Scientist: The target is the MerR-type helix-turn-helix domain of the putative heat shock protein HspR from Streptomyces coelicolor: VYVISVAAQLSGLHPQTLRQYDRLGLVSPDRTAGRGRRYSARDIELLRQVQQLSQDEGINLAGIKRIIEL

The starting antibody Fv, numbered sequentially along each chain, is: VH: EVQLLESGGGLVQPGGSLRLSCAASGFTFSSYVMSWVRQAPGKGLEWVSSIMRNGDNTYYADSVKGRFTISRDNSKNTLYLQMNSLRAEDTAVYYCAREGFGDGEDSEEEWVWGQGTTVTVSS VL: QAVLTQPASLSASPGASASLTCTLRSGINVGDYDIYWYQQKPGSPPQYLLRYESDSDKQQGSGVPSRFSGSKDASANAGILLISGLQSEDEADYYCMILLGNKWVFGGGTKLTVL

The two are predicted to dock like this:
């Protein structure tokens, strides 16, 4: 698992964007008792897919969420 | 003690170029997102650019995109801003900043700012 | 239309409270954002005060007195910086900031006068 700073680096997103994606239920990492977010390799893959869909195809976040859920 | 020291500011004519540097110490430079923020005389703060930890991803304000390039050298603990095609509206104090983020456990959430370096674009 | 709107100035008496607002543009919901607050005194760089997302997800800057606190007013679509027990050294410019689309955006700032 990866802490948010490493997950942001691996996905090419800003760390605060990862916080927003969790708030919106778009990519929701596991949490520890210390409130820290822990991202799996699968979570990193999803973050990269969200980045691609958002930047390359112009799909809004609600649409991206539905695509990923399929 | 976390320290950020900017340099490279000065007087330049419109259309000219400057390169700003920010020397970082007192923290693991390669672990942090770094940014430039500017403040025109008597005006508010304006974010200019951010660069991710390893330098792979960069972001720019629309007002500087295509003219400014942010970069970093993690082996030298140094952040750079290459400013080309300078305009009068680029006149400002330019601050180097270490960005914080909101998860606490893996880094500090507190933004840290340098003292700034002054860029004046004037004929 | 500005992304973040702050009143240009605010005055309050020593010992009183000041409530500084940071209103987000229509279409940008305050509930979705971390709201950052900075203090800047003349001739000095900005200094981080705090971040507020919710009562269970907030952070106070190192050395920032507990009389500074953050909140949100959903009906006004605004972040709030509350400064209680105002002291003369609280006289400064105050900026809010959010991350919008991987770009940081500052409000225009509020000059707080303690008189």
């Amino acid at each position: 698992v990866y802490v948010i700073s490493v997950a942001a680096q691996l996905s090419g997103l800003h760390p605060q964007t990862l916080r927003q994606y969790d708030r919106l239920g778009l990519v929701s990492p596991d949490r520890t008792a210390g409130r820290g977010r822990r991202y799996s390799a699968r979570d990193i893959e999803l973050l990269r897919q969200v980045q691609q869909l958002s930047q390359d195809e112009g799909i809004n976040l609600a649409g991206i969420k539905r695509i990923i859920e399929l | 003690e976390v320290q950020l020291l900017e340099s490279g500011g000065g007087l330049v004519q419109p259309g000219g170029s400057l390169r700003l540097s920010c020397a970082a110490s007192g923290f693991t430079f390669s672990s942090y997102v770094m940014s430039w923020v500017r403040q025109a005389p008597g005006k508010g703060l304006e974010w200019v650019s951010s660069i991710m930890r390893n330098g792979d991803n960069t972001y720019y304000a629309d007002s500087v995109k295509g003219r400014f390039t942010i970069s970093r050298d993690n082996s030298k603990n140094t952040l750079y801003l290459q400013m080309n095609s300078l305009r009068a509206e680029d006149t400002a104090v330019y601050y180097c900043a270490r960005e914080g983020f909101g998860d606490g456990e893996d880094s500090e959430e507190e933004w840290v700012w340098g003292q700034g370096t002054t860029v004046t674009v004037s004929s | 239309q500005a992304v973040l709107t702050q009143p240009a100035s605010l005055s309050a008496s020593p010992g009183a409270s000041a409530s500084l607002t940071c209103t987000l543009r229509s279409g940008i919901n305050v509930g979705d954002y971390d709201i950052y607050w900075y203090q800047q005194k003349p001739g000095s760089p900005p200094q981080y005060l705090l971040r507020y997302e919710s009562d269970s997800d907030k952070q106070q800057g190192s050395g920032v007195p507990s009389r500074f606190s953050g909140s949100k007013d959903a009906s006004a679509n605004a972040g709030i910086l509350l400064i209680s027990g105002l002291q003369s050294e609280d006289e400064a410019d105050y900026y809010c900031m959010i991350l919008l689309g991987n770009k940081w955006v500052f409000g225009g700032g509020t000059k707080l006068t303690v008189l």

What is the site like?

Colleague: It is largely helical, with target H14, P15 and Q16 central. Target R19 and R23 face acidic light-chain residues. I label antibody residues heavy or light; all others are the target's. Every structure and outcome here is a prediction, untested by experiment.

Scientist: What about heavy V33->I / heavy E110->D? The valine rests against P15; the glutamate has no steady contact.

Colleague: Predicted affinity is higher, and this candidate becomes the reference for further mutations. Isoleucine reaches both H14 and P15, plausibly filling space better. The aspartate makes no lasting contact, but neither mutation can be credited alone.

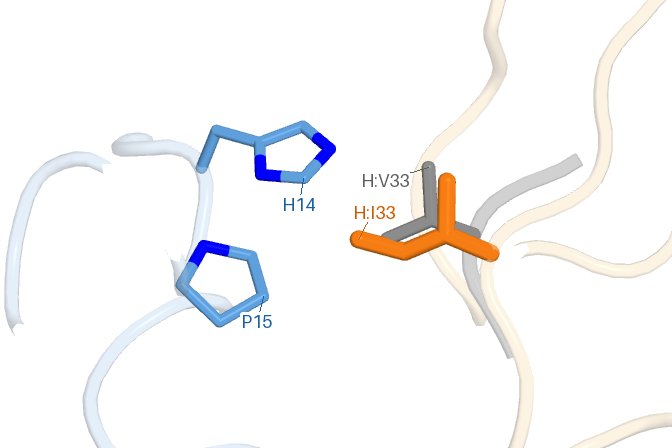
Heavy V33->I beside H14 and P15, with the old side chain gray, the new orange and target residues blue. Dashes in these pictures mark polar contacts in a single prediction; the discussion ignores those that don't recur across predictions.

Scientist: Heavy N54 hydrogen-bonds to Q9. What does heavy N54->I do?

Colleague: Predicted affinity is about level, so the reference stays. Isoleucine still touches Q9, while heavy D56 picks up a hydrogen bond to it, perhaps compensating.

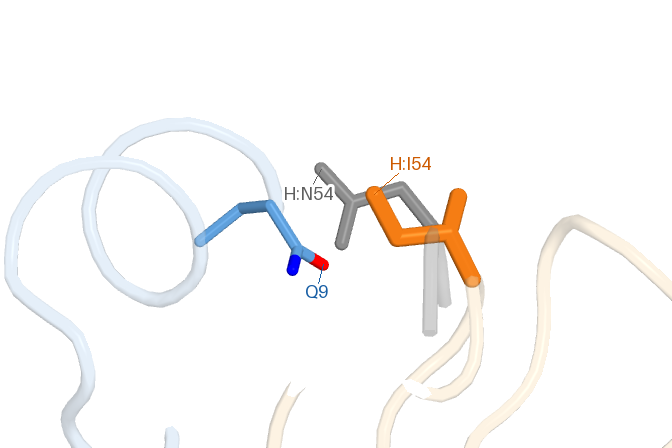
Heavy N54->I beside target Q9.

Scientist: And heavy E105->R / light E53->D? The heavy glutamate hydrogen-bonds to the G36 backbone; the light one forms a salt bridge with R23.

Colleague: By the model, binding is about as likely, and neither is kept. The arginine sits near positively charged R35, while the aspartate pairs with R19 and R23. Neither effect is isolated here.

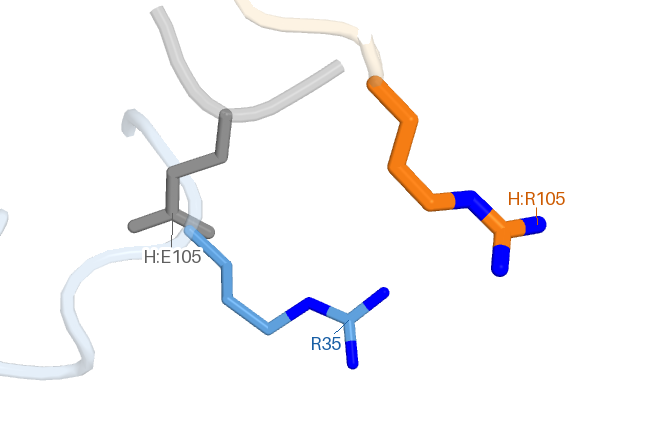
Heavy E105->R near target R35, with the old binder laid onto the new pose.

Scientist: Light N102 hydrogen-bonds to T17 and the H14 backbone. How does light N102->S fare?

Colleague: Predicted affinity hardly moves, so asparagine stays. Serine loses those bonds and only grazes Q55. New contacts between heavy CDR3 and R35 may offset the loss.

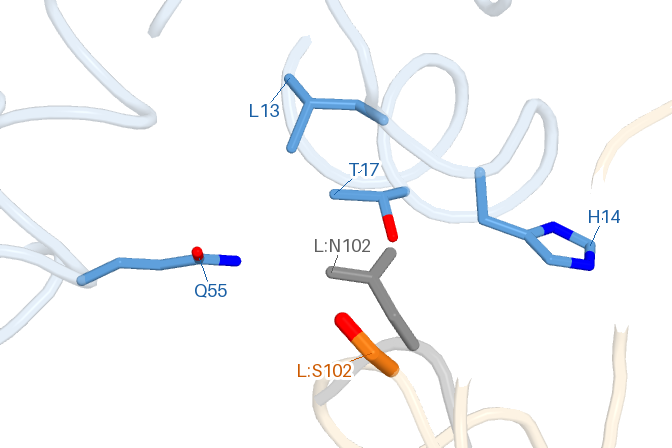
Light N102->S with target L13, H14, T17 and Q55.

Scientist: Light R51, in the framework, lies close to the like-charged R19. What happens with light R51->D?

Colleague: There is no real change in predicted affinity, and it is dropped. Aspartate removes the apparent repulsion but finds no steady partner. The pose shifts and heavy D103 loses its salt bridge to R37, possibly cancelling any benefit.

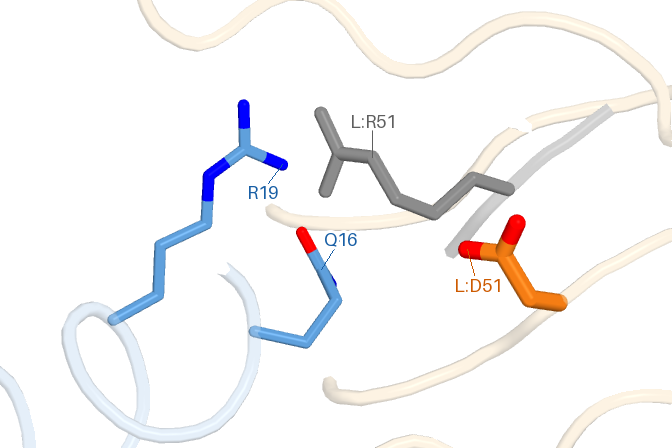
Light R51->D with target Q16 and R19.

Scientist: What about heavy I33->T / light G101->N? The isoleucine lies against H14 and P15; the glycine has no steady contact.

Colleague: This candidate is less likely to bind, by the model, and is set aside. Asparagine hydrogen-bonds to E57, but threonine only brushes H14 and P15. Lost nonpolar packing is a plausible cause, though either mutation could be responsible.

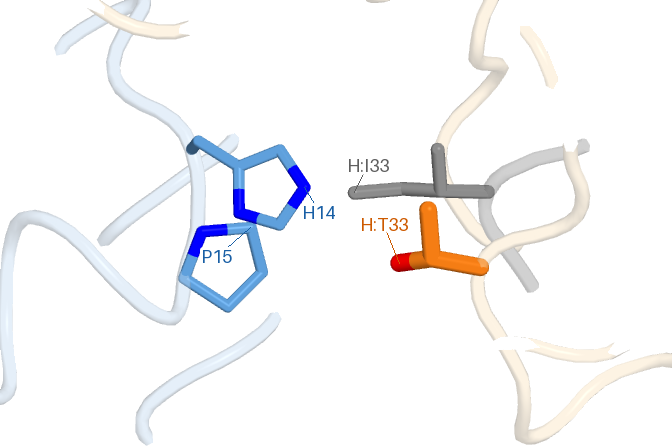
Heavy I33->T beside target H14 and P15.

Scientist: And light E53->D alone, shortening the side chain that pairs with R23?

Colleague: Predicted affinity is much the same, leaving the reference unchanged. Aspartate again pairs with both R19 and R23. Extra salt bridges may bring little because charged groups must give up contact with water to form them.

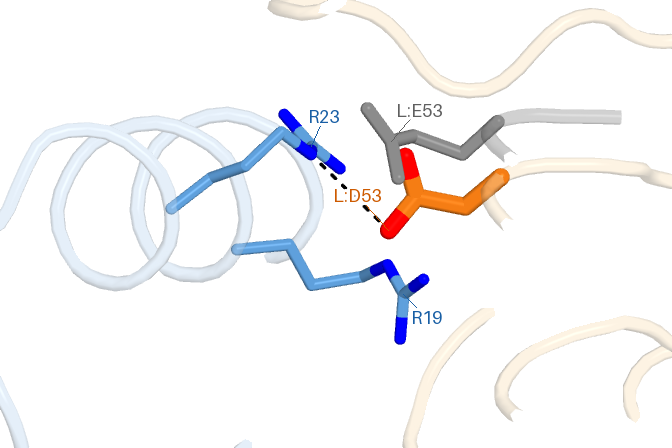
Light E53->D beside target R19 and R23.

Scientist: Light Y36 lies against Q16 and hydrogen-bonds to it. What does light Y36->Q do?

Colleague: It gives lower predicted affinity, so tyrosine stays. Glutamine scarcely reaches Q16, the pose shifts, and heavy F101 leaves S5 and P15. The rigid ring probably holds its hydroxyl where a shorter, flexible side chain cannot substitute.

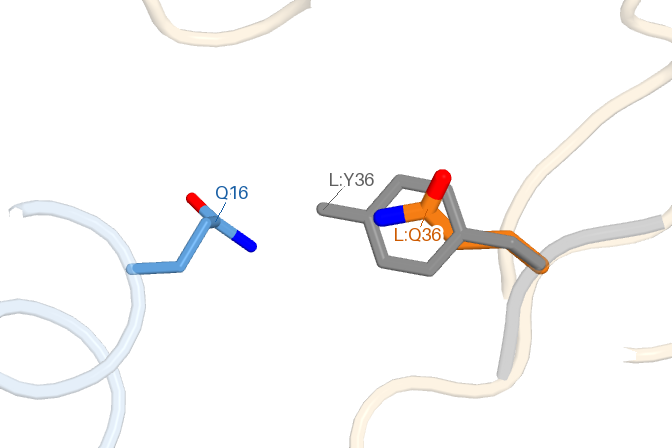
Light Y36->Q near target Q16, with the old binder laid onto the new pose.

Scientist: Heavy N57 only skims Q9 and G12. How about heavy N57->L?

Colleague: The model finds binding about equally likely, and it is not adopted. Leucine settles against both residues, but heavy M52 leaves A8 and heavy N54 loses packing with Q9. Contact seems merely redistributed.

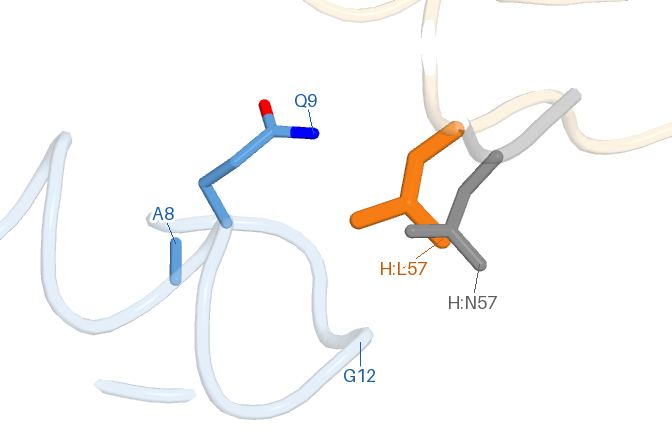
Heavy N57->L with target A8, Q9 and G12.

Scientist: What about heavy Y59->Q / light N102->M? The tyrosine hydrogen-bonds to the G12 backbone, the asparagine to T17 and the H14 backbone.

Colleague: Predicted affinity is lower, and both are dropped. Glutamine has no lasting contact, and methionine just brushes H14, T17 and Q55. Serine's loss of the same light-chain bonds is tolerated, so the cost may lie in removing tyrosine, accommodating methionine, or losing both anchors together.

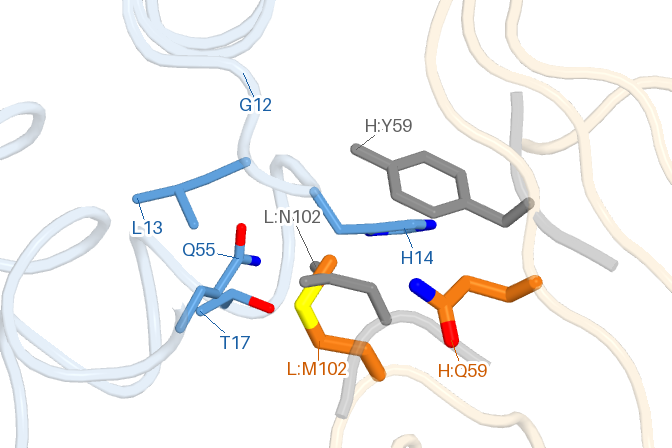
Heavy Y59->Q / light N102->M with target G12, L13, H14, T17 and Q55.

Scientist: Light G101 has no steady target contact. How does light G101->S fare?

Colleague: By the model it is more likely to bind, and it becomes the reference. Serine has no steady contact either, so the contacts do not explain this. It might restrain a loop that glycine leaves flexible, but that is conjecture.

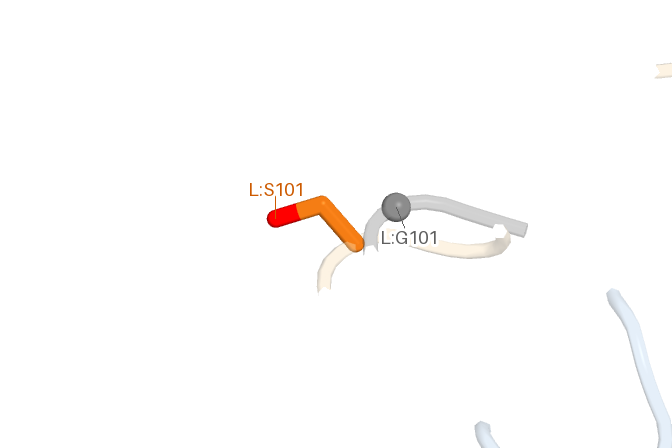
Light G101->S, with no target residue close enough to draw.

Scientist: Heavy E99 hydrogen-bonds to H14. What happens with heavy E99->S?

Colleague: Predicted affinity is probably lower, so glutamate stays. Serine makes no lasting target contact, presumably being too short to reach the histidine.

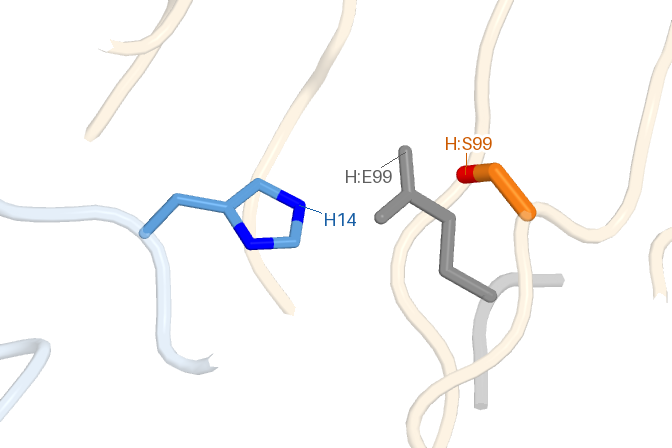
Heavy E99->S near target H14.

Scientist: And light E53->W, replacing the glutamate that leans on R23 and pairs with its charge?

Colleague: Predicted affinity is slightly higher, making this the reference. Tryptophan gives up the salt bridge but lies against R23 and L24, while light D32 gains contact with L61. With aspartate making no difference here, covering nonpolar surface seems more useful than adding charge pairs. Losses elsewhere, including the heavy D103 bridge to R37, may limit the gain.

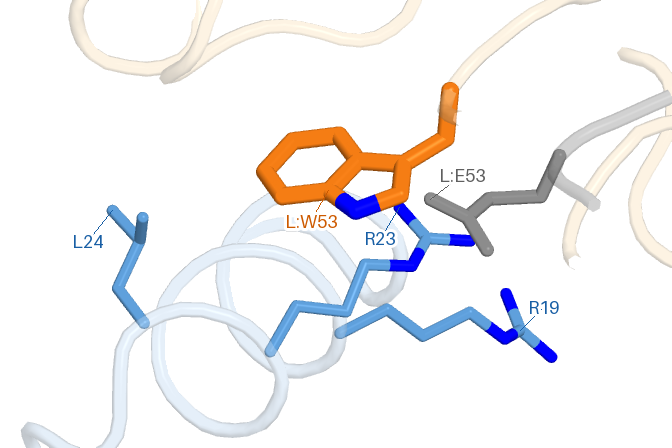
Light E53->W with target R19, R23 and L24.

Scientist: Heavy R53 rests against S5. What does heavy R53->N do?

Colleague: It leaves predicted affinity about where it is, and arginine stays. Asparagine only grazes Q9, but heavy D103 and the heavy G104 backbone gain hydrogen bonds to S5, perhaps filling in.

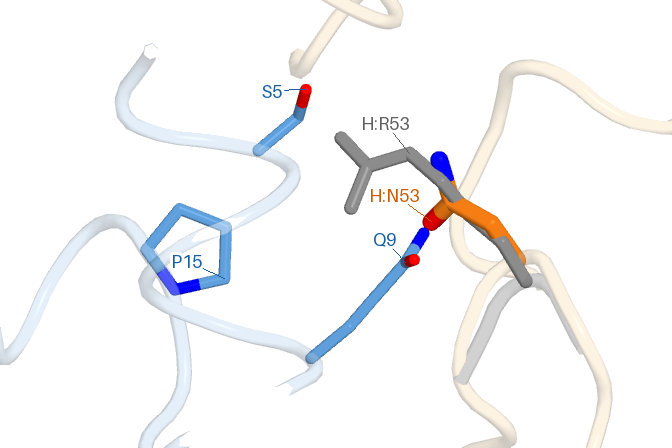
Heavy R53->N with target S5, Q9 and P15.

Scientist: Which candidate is best overall?

Colleague: The one carrying heavy V33->I / heavy E110->D / light E53->W / light G101->S: VH: EVQLLESGGGLVQPGGSLRLSCAASGFTFSSYIMSWVRQAPGKGLEWVSSIMRNGDNTYYADSVKGRFTISRDNSKNTLYLQMNSLRAEDTAVYYCAREGFGDGEDSEEDWVWGQGTTVTVSS VL: QAVLTQPASLSASPGASASLTCTLRSGINVGDYDIYWYQQKPGSPPQYLLRYWSDSDKQQGSGVPSRFSGSKDASANAGILLISGLQSEDEADYYCMILLSNKWVFGGGTKLTVL

Its predicted affinity is far higher than the start's, with moderate confidence in the modelled interface.

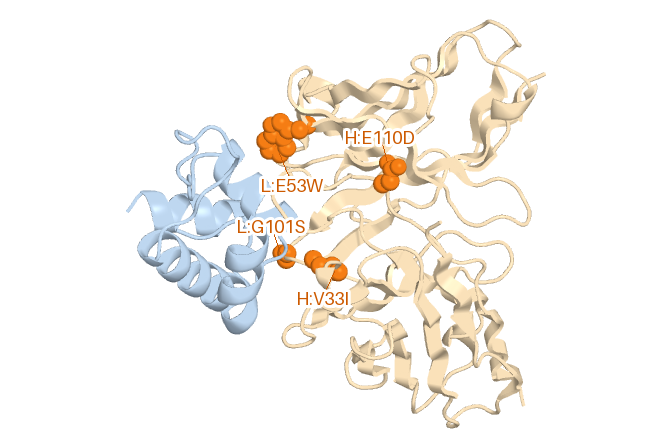
The final complex, target pale blue and binder pale orange, with side chains that differ from the start as orange spheres.

Scientist: So what does this target want from a binder?

Colleague: The predictions favor nonpolar packing around well-placed polar contacts. That means isoleucine at heavy 33 against H14 and P15, though its effect is never isolated, tyrosine at light 36 for Q16, and probably glutamate at heavy 99 for H14. They slightly favor tryptophan at light 53 over R23 and L24, where light D34 and light D57 still balance R23's charge. Serine at light 101 is favored without steady contact.

They argue against shortening the side chains that reach H14, P15 and Q16, or replacing heavy Y59 and light N102 together. Simply adding a salt bridge or removing a like-charge neighbor brings no predicted gain.